Scientist: Two phenylalanines sit side by side on a loop of this target, the C-terminal domain of the bacterial capsule-assembly protein CapF, and they look like the landmark of the site. Here are the sequences to work from.
Target: MLEIFELADTGDARGSSFGPPPDFFAERFPLGDLHLTTVLPGAVRGNHFHLERHELLTVLSTGPWSLHWDEGEGTAVHTRAFGPGAVLIRVPLRASHAVRNDGTTPLQVIGMTDGPFDPARPDAYPRDVV
Starting minibinder: GRRLSREQREELERWFEQLLDVAEVLAENGAPYTEVRILFRLEFWLIIALVRRNFNGDGDEEDEEEVEELFEEFERQGMKEIDEVYEKK

Folding the sequences together gives this model.
Amino acid sequence: MLEIFELADTGDARGSSFGPPPDFFAERFPLGDLHLTTVLPGAVRGNHFHLERHELLTVLSTGPWSLHWDEGEGTAVHTRAFGPGAVLIRVPLRASHAVRNDGTTPLQVIGMTDGPFDPARPDAYPRDVV
Amino acid sequence: GRRLSREQREELERWFEQLLDVAEVLAENGAPYTEVRILFRLEFWLIIALVRRNFNGDGDEEDEEEVEELFEEFERQGMKEIDEVYEKK
């Protein structure tokens, strides 16, 4: 099941600060790749699933956005809206997922996967969820 | 162990450099300084936690203090490099 962790803002008057939840790393995740995706206002990024690499997404937003996902082919599509803040997402294998920027400022997404990116075999398969 | 092993430190440095590259791209693309700072600190904290878990799941509270000190040193170094990018603008 795809897991969503809305992070608490522990900052002060000088600005926001976020950290991972206590049990986020209970399972081993051998970090193999780290990449940035910027989602411009109105754009959708993702609409794919992985068969071999698990993914951790970090979304930092100053405006409204939404996550769209399934749990495998032929399963129901879920949608959840978010406001400004930071969110961590643990994406299981076979779950197609997409981020839509519903606001007016760029949205930042960092993806981490537990295996290296191989351009000859990218392990990314299309399935639209939004 | 009671502190990061040599292997953990080398992996941490590799991902630190990759995260710095991401932060510099964000800065060059016009992201606000505060956004880049928040993202860098959050992602670096995640990287530290993952590196510790991947090699060794038996750290204790004393090891957490040593890891936090190391985090602060890398954060200071990373923020200095990010600050230099914004100063060139």
């Amino acid at each position: 099941m795809l897991e969503i962790f809305e992070l608490a803002d522990t900052g002060d008057a000088r600005g926001s600060s976020f950290g991972p939840p206590p049990d986020f790393f209970a399972e081993r995740f051998p970090l193999g790749d780290l990449h940035l995706t910027t989602v411009l206002p109105g754009a959708v990024r993702g609409n794919h699933f992985h068969l071999e690499r698990h993914e951790l997404l970090t979304v930092l937003s100053t405006g409204p956005w939404s996550l769209h996902w399934d749990e495998g082919e032929g399963t129901a599509v879920h949608t959840r809206a978010f406001g400004p803040g930071a969110v961590l997402i643990r994406v299981p294998l076979r779950a197609s997922h997409a981020v839509r920027n519903d606001g007016t400022t760029p949205l930042q997404v960092i993806g981490m996967t537990d295996g290296p990116f191989d351009p000859a075999r990218p392990d990314a398969y299309p399935r639209d969820v939004v | 162990g009671r502190r990061l092993s040599r292997e953990q430190r080398e992996e941490l440095e590799r991902w630190f450099e990759q995260l710095l590259d991401v932060a510099e791209v964000l800065a060059e693309n016009g992201a606000p300084y505060t956004e880049v700072r928040i993202l860098f600190r959050l992602e670096f904290w995640l990287i530290i936690a993952l590196v510790r878990r991947n090699f060794n799941g038996d750290g204790d509270e004393e090891d957490e203090e040593e890891v936090e000190e190391l985090f602060e040193e890398f954060e200071r170094q990373g923020m200095k490099e990010i600050d230099e990018v914004y100063e060139k603008k």
How does the binder meet that pair, and what are the results based on?

Colleague: The pair is F24 and F25 of the target. The binder's second helix lies over them: its L46 touches both, L50 and A49 rest on F25, and R53 hydrogen-bonds to the backbone of F25 and A26. The first helix covers a neighbouring strand, with W15 over target residues L31 to L34 and V22 on L36. Nothing here is measured in a lab: the structures are computed, and each effect is judged by how a structure prediction model scores the interface.

Scientist: Start with L46F. In the parent sequence, L46 on helix 2 touches P20, F24, F25 and L88 of the target. What does a phenylalanine do there?

Colleague: This mutant underperforms in silico, by a plain margin, so the parent sequence stays as it is. F46 still reaches the target's P20 and L88 and picks up M112, but it loses both F24 and F25. Nearby, the binder's W45 also lets go of G19. Probably the larger, flatter ring fits this pocket less well than leucine does.

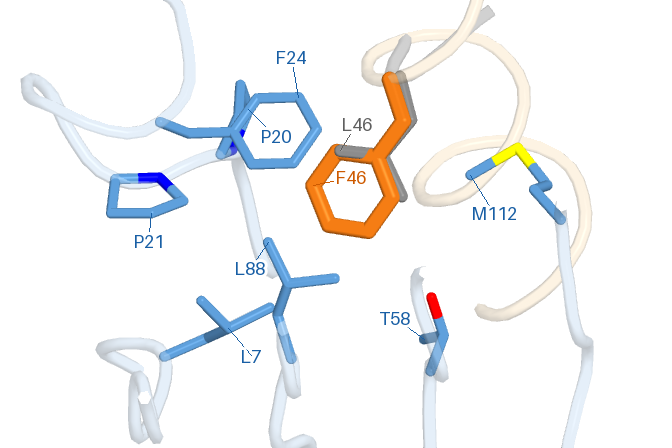
L46F, with the old side chain in gray, the new one in orange and target residues including P20, F24, L88 and M112 in blue. Each close-up shows one of several predicted models, with close polar atoms joined by dashes; the description keeps to bonds found in a majority of the models.

Scientist: Next, V22I on helix 1. V22 touches only L36 of the target. Does one more carbon matter?

Colleague: It does: the mutant comes out ahead in the prediction, and V22I joins the parent sequence. I22 now covers the target's L34 and H35 as well as L36. There are side effects on helix 2, where E43 gains L34 and M112 while I47 loses L34. The likely reason is simple: a slightly larger greasy side chain buries more of a greasy strand.

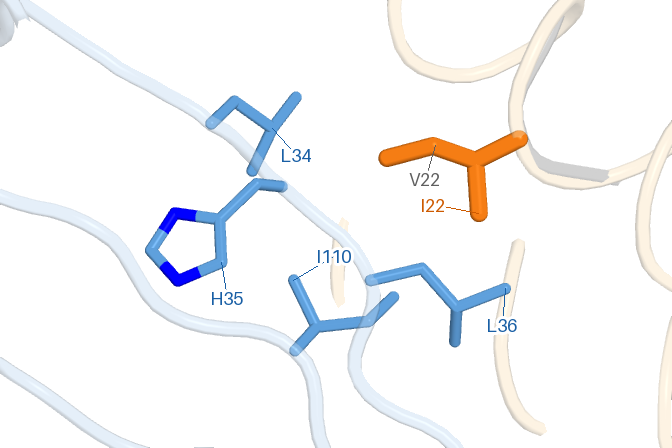
V22I beside target residues L34, H35, L36 and I110.

Scientist: Then R53K, near the end of helix 2. R53 packs on F25 and A26 of the target, and its side chain hydrogen-bonds to the backbone of both. What happens with lysine?

Colleague: The two are level in the prediction, and the parent sequence keeps its arginine. K53 holds the hydrogen bond to the backbone of A26, gives up the one to F25, and adds a contact with the target's E27. Both side chains are long and positively charged, which probably explains why the swap costs so little.

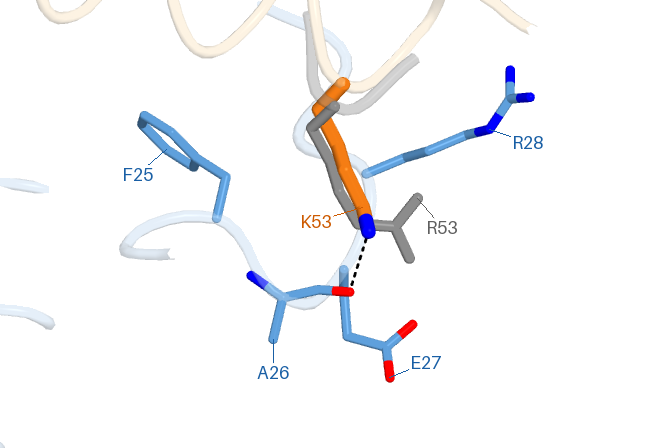
R53K beside target residues F25, A26, E27 and R28.

Scientist: Now three edits at once: Q18L, L39F and L46Y. Q18 packs on the target's L34 and hydrogen-bonds to its backbone, L39 sits on L60 and I110, and L46 is back on P20, F24, F25 and L88.

Colleague: That mutant falls far behind in the prediction, and the parent sequence stands. The model no longer settles on a reliable placement for the binder, so there are no new contacts to read. The edits came together, so none can be blamed alone. One plausible contributor is L46Y, since it puts an aromatic ring, now with a polar group, where phenylalanine already did worse than leucine.

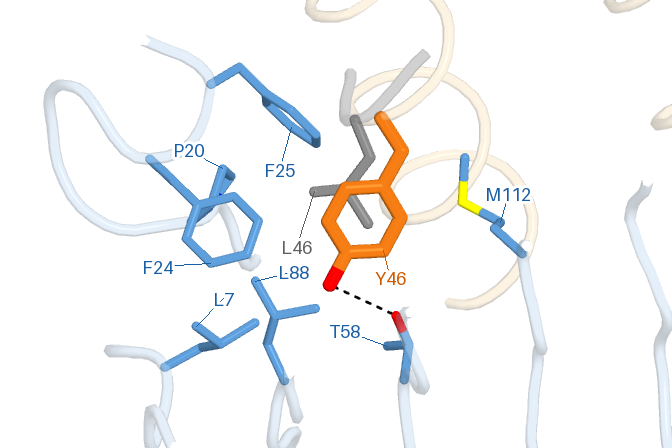
L46Y beside target residues including P20, F24, F25, L88 and M112.

Scientist: E43F, then, a single edit in the middle of helix 2. E43 hydrogen-bonds to the target's T58 and packs on L34, I110 and M112. It is an acid among mostly greasy neighbours, so would a ring suit it better?

Colleague: Not according to the model: the mutant underperforms in silico by a large margin, and E43 stays. The docked arrangement is lost, so what F43 would touch can't be said. A bulky ring can't make the glutamate's hydrogen bond to T58, and its size may be a further problem.

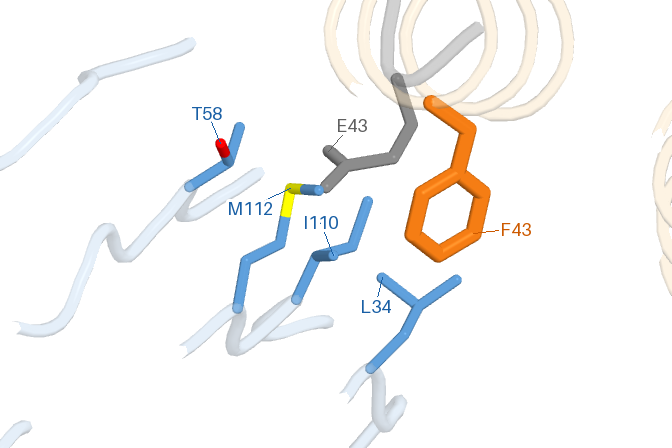
E43F beside target residues L34, T58, I110 and M112.

Scientist: Another triple: E35D, E43S and L50K, all on helix 2. E35 packs on the target's T62, E43 has the contacts just described, and L50 rests on F25, F29 and L31.

Colleague: Far behind again in the prediction, and the parent sequence is unchanged. No dependable binding arrangement comes out of the model. The three edits can't be separated, but L50K is a reasonable suspect, because it places a positive charge against three greasy target residues.

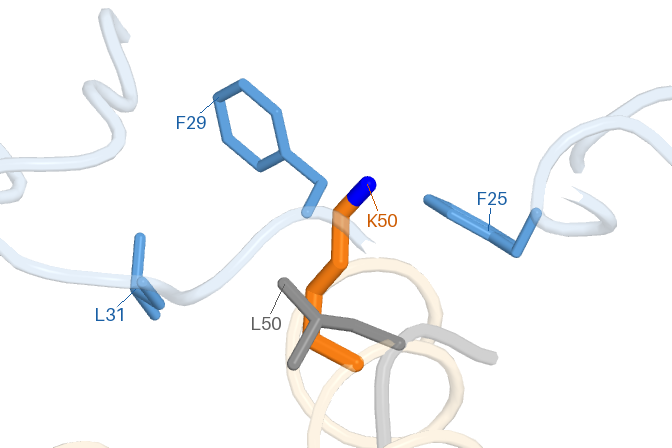
L50K beside target residues F25, F29 and L31.

Scientist: Back to helix 1 with V25L. V25 makes only a marginal contact with the target's L36. Does a longer side chain help, as it did at position 22?

Colleague: Here the prediction shows no real difference, so V25 remains. L25 does pack more fully on L36, yet the score hardly moves. Perhaps the gain is small because I22 and L26 of the binder already cover that leucine.

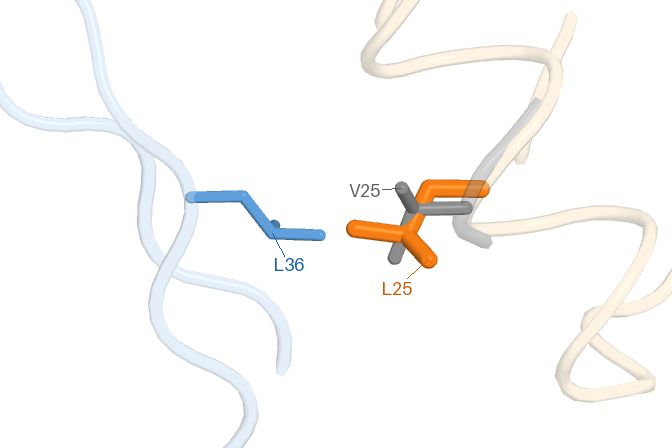
V25L beside target residue L36.

Scientist: L42M, on helix 2. L42 touches L7, F18, G19 and T58 of the target.

Colleague: The mutant neither outperforms nor underperforms in silico, and L42 is kept. M42 holds on to L7, F18 and T58 but drops G19. Around it, small gains and losses appear together: L39 reaches the target's Q108, while E43 loses L34 and M112. Leucine and methionine are both greasy and similar in size, which probably accounts for the tie.

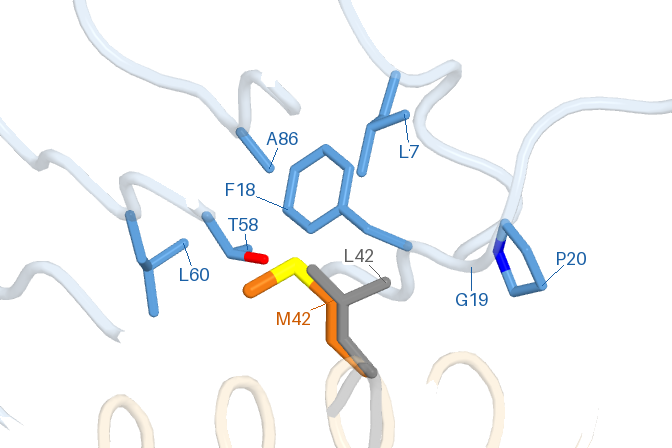
L42M beside target residues including L7, F18, G19 and T58.

Scientist: Position 43 again, this time E43L. Leucine is greasy like phenylalanine but has no ring. The glutamate it replaces still bonds to the target's T58 and packs on L34, I110 and M112.

Colleague: It comes out far behind in the prediction, so the parent sequence keeps E43. Once more the model finds no placement it trusts. The trouble is therefore not peculiar to an aromatic ring. Losing the polar partner for T58 is a likely part of it, though the contacts alone don't prove that.

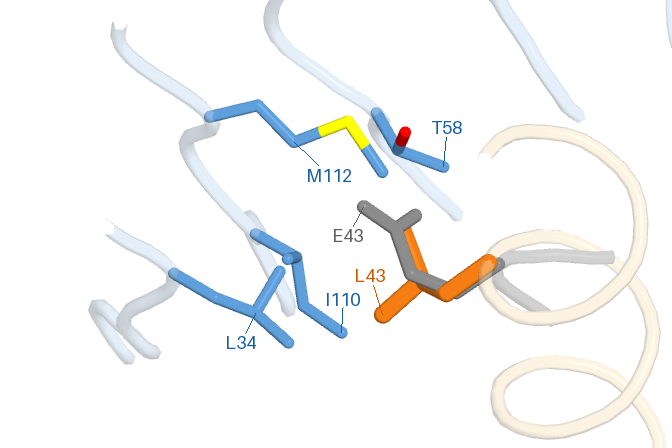
E43L, laid onto the earlier design's pose, beside target residues L34, T58, I110 and M112.

Scientist: Next, R53K returns along with N56E and G57E, at the far end of helix 2. R53 has the F25 and A26 contacts from before, while N56 and G57 touch nothing steadily on the target.

Colleague: Together they outperform the parent sequence in silico, and all three are carried forward. K53 behaves as it did alone, keeping its bond to the backbone of A26 and touching E27. E56 still has no steady contact, but E57 forms a salt bridge with the target's R28. That pairing of opposite charges is the likeliest source of the gain, since R53K by itself was level. N56E was never tested apart from G57E, so its share is unknown.

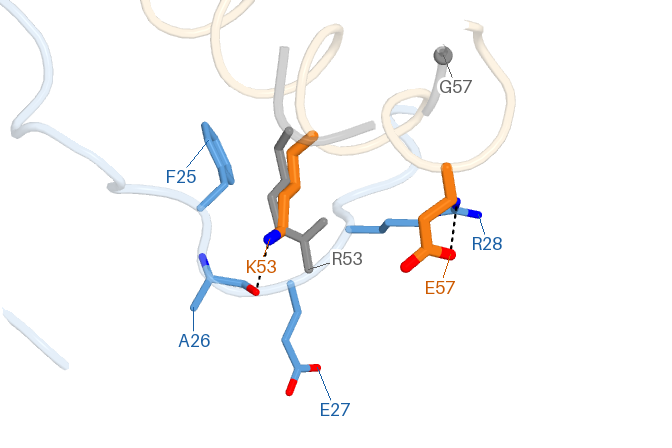
R53K and G57E beside target residues F25, A26, E27 and R28.

Scientist: R14Y, on helix 1. R14 only grazes the target's G32.

Colleague: The prediction calls it a draw, and R14 stays. Y14 has no steady contact with the target. Q18 of the binder also loses its packing and its hydrogen bond at L34, while N54 gains a contact with R28. Why the loss at Q18 doesn't show in the score isn't clear from the contacts.

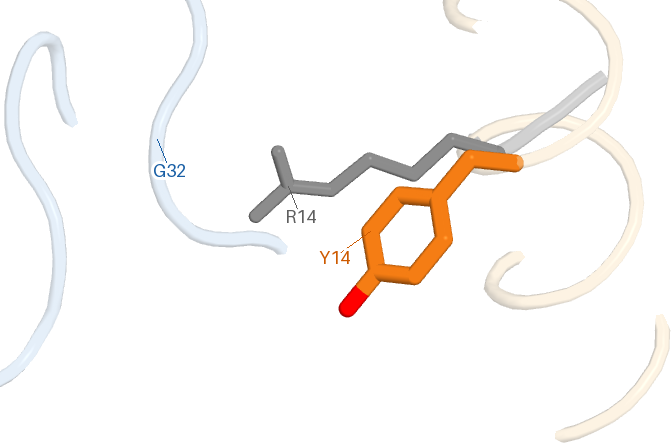
R14Y beside target residue G32.

Scientist: W45Q, on helix 2. The tryptophan is large, but in the current parent sequence it touches only P20 of the target.

Colleague: Swapping it makes no clear difference in the prediction, so W45 is retained. Q45 still rests on P20, although N54 of the binder loses its hydrogen bond to the backbone of F29. With so little of the tryptophan engaged, a smaller polar side chain probably gives up little.

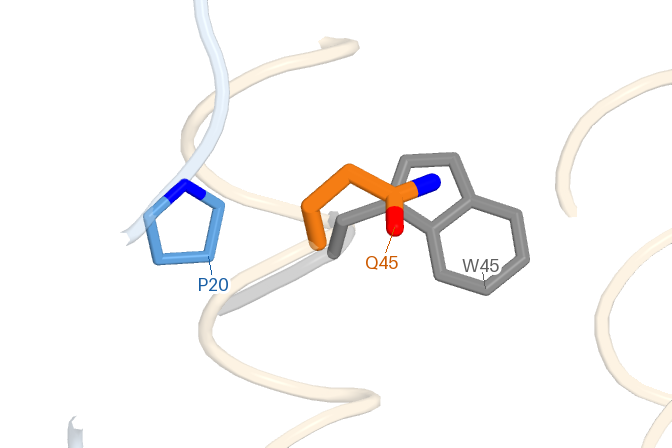
W45Q beside target residue P20.

Scientist: E62D sits in a loop of the binder, and E62 has no steady contact with the target. Does shortening it register at all?

Colleague: Hardly: the mutant is on a par with the parent sequence, which stays put. D62 doesn't touch the target either. The charge is the same and the site is away from the interface, so a flat result is what one would expect.

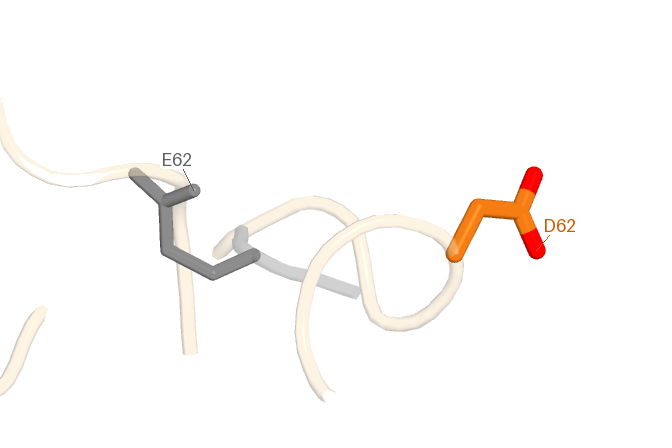
E62D, with the old binder laid onto the new pose and no target residue close enough to be drawn.

Scientist: Another group: Q18K, E43V and L50I. Q18 bonds to the backbone of the target's L34 and packs on it, E43 has its bond to T58 and its three greasy neighbours, and L50 sits on F25, L31 and M112.

Colleague: This one also ties with the parent sequence in silico, so nothing is carried forward. K18 still packs on L34 but loses the hydrogen bond. V43 keeps only I110. I50 holds F25 and L31 and trades M112 for F29. Elsewhere, I22 gains I110 and L46 gains M112, which may offset the losses. It also tempers the reading of position 43: the bond to T58 disappears here without a collapse, so its loss can't fully explain the failures of phenylalanine and leucine. Valine is smaller than either, which may help.

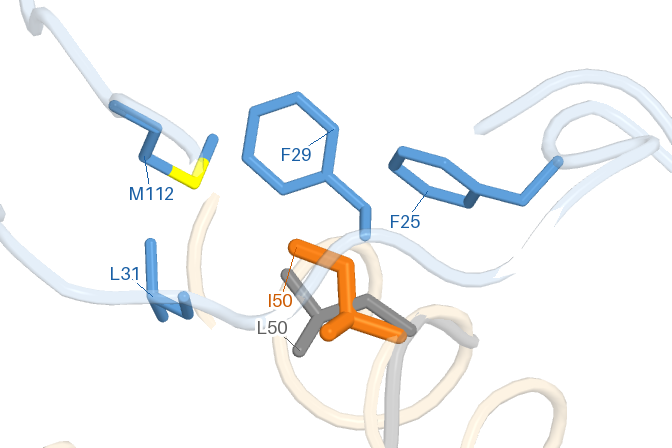
L50I beside target residues F25, F29, L31 and M112.

Scientist: E43V comes back with W15Q and W45Q. W15, on helix 1, covers L31, G32, D33 and L34 of the target. E43 and W45 have the contacts already given.

Colleague: The mutant lands far behind in the prediction, and the parent sequence holds. Q15 keeps only L31, V43 only I110, and Q45 stays on P20. W45Q was level alone, and E43V was tolerated in the previous group, so suspicion falls on W15Q, where a small polar side chain replaces a broad aromatic one. The combination itself could still matter.

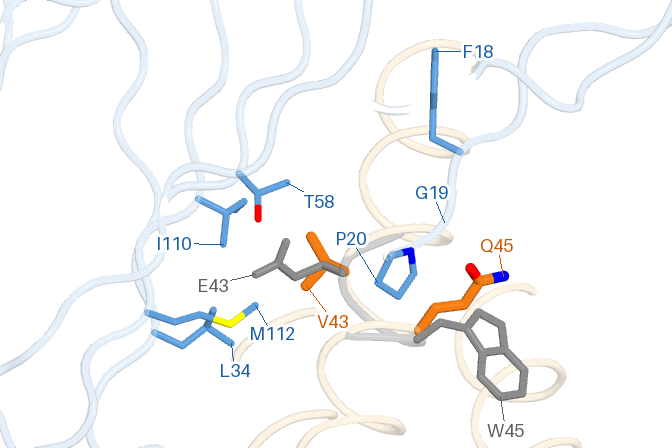
E43V and W45Q beside target residues including P20, L34, T58, I110 and M112.

Scientist: And I22R, L26Y and E35S together? I22 packs on the target's L34, H35 and L36, L26 on L36 and Q108, and E35 barely meets L60 and Q108.

Colleague: It underperforms in silico by a wide margin, and the parent sequence stays. The model loses any trustworthy placement. The edits aren't separated, but I22R is a likely contributor, as it sets a charge where a greasy side chain had helped.

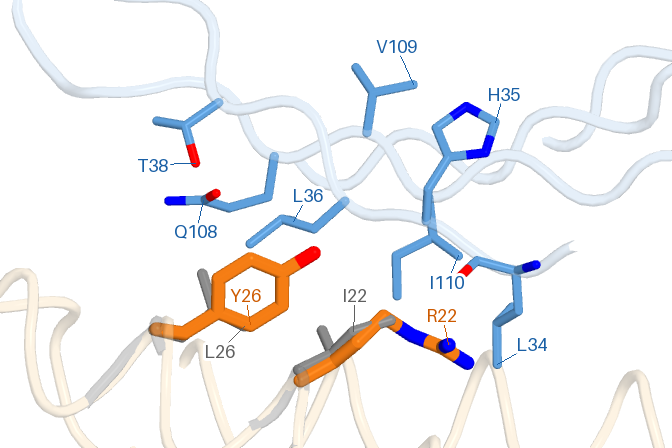
I22R and L26Y, laid onto the earlier design's pose, beside target residues including L34, H35, L36 and Q108.

Scientist: Which design ends up best?

Colleague: The one carrying V22I, R53K, N56E and G57E, which comes out far ahead of the start in the prediction.
Best design: GRRLSREQREELERWFEQLLDIAEVLAENGAPYTEVRILFRLEFWLIIALVRKNFEEDGDEEDEEEVEELFEEFERQGMKEIDEVYEKK

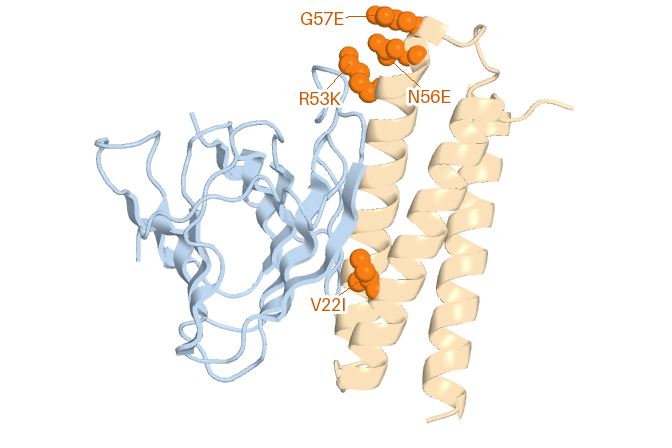
The whole final complex, with the target in pale blue, the binder in pale orange and the side chains that differ from the start as orange spheres.

Scientist: So what does this target want from a binder?

Colleague: On helix 1, the predictions favor greasy side chains along the target's L34 to L36 strand: isoleucine at 22 and leucine at 26, with tryptophan at 15 over L31 to L34. The warnings against arginine at 22, tyrosine at 26 and glutamine at 15 all come from grouped edits.

On helix 2, they favor leucine at 46, against F24 and F25, over phenylalanine. Position 50 also looks greasy: isoleucine is tolerated within a group, and lysine appears only in a failed one. Position 42 accepts leucine or methionine. Glutamate is the safest choice at 43; phenylalanine and leucine each fail there alone, while valine's record is mixed.

Toward the end of that helix, a long positive side chain suits 53, and an acid at 57 can pair with the target's R28. Positions 14, 25, 45 and 62 barely respond to the single edits tried. The things to avoid are bulky rings at 46 and large greasy side chains at 43, and probably charges pressed against the greasy strand or F25. Whether any of these designs binds remains untested.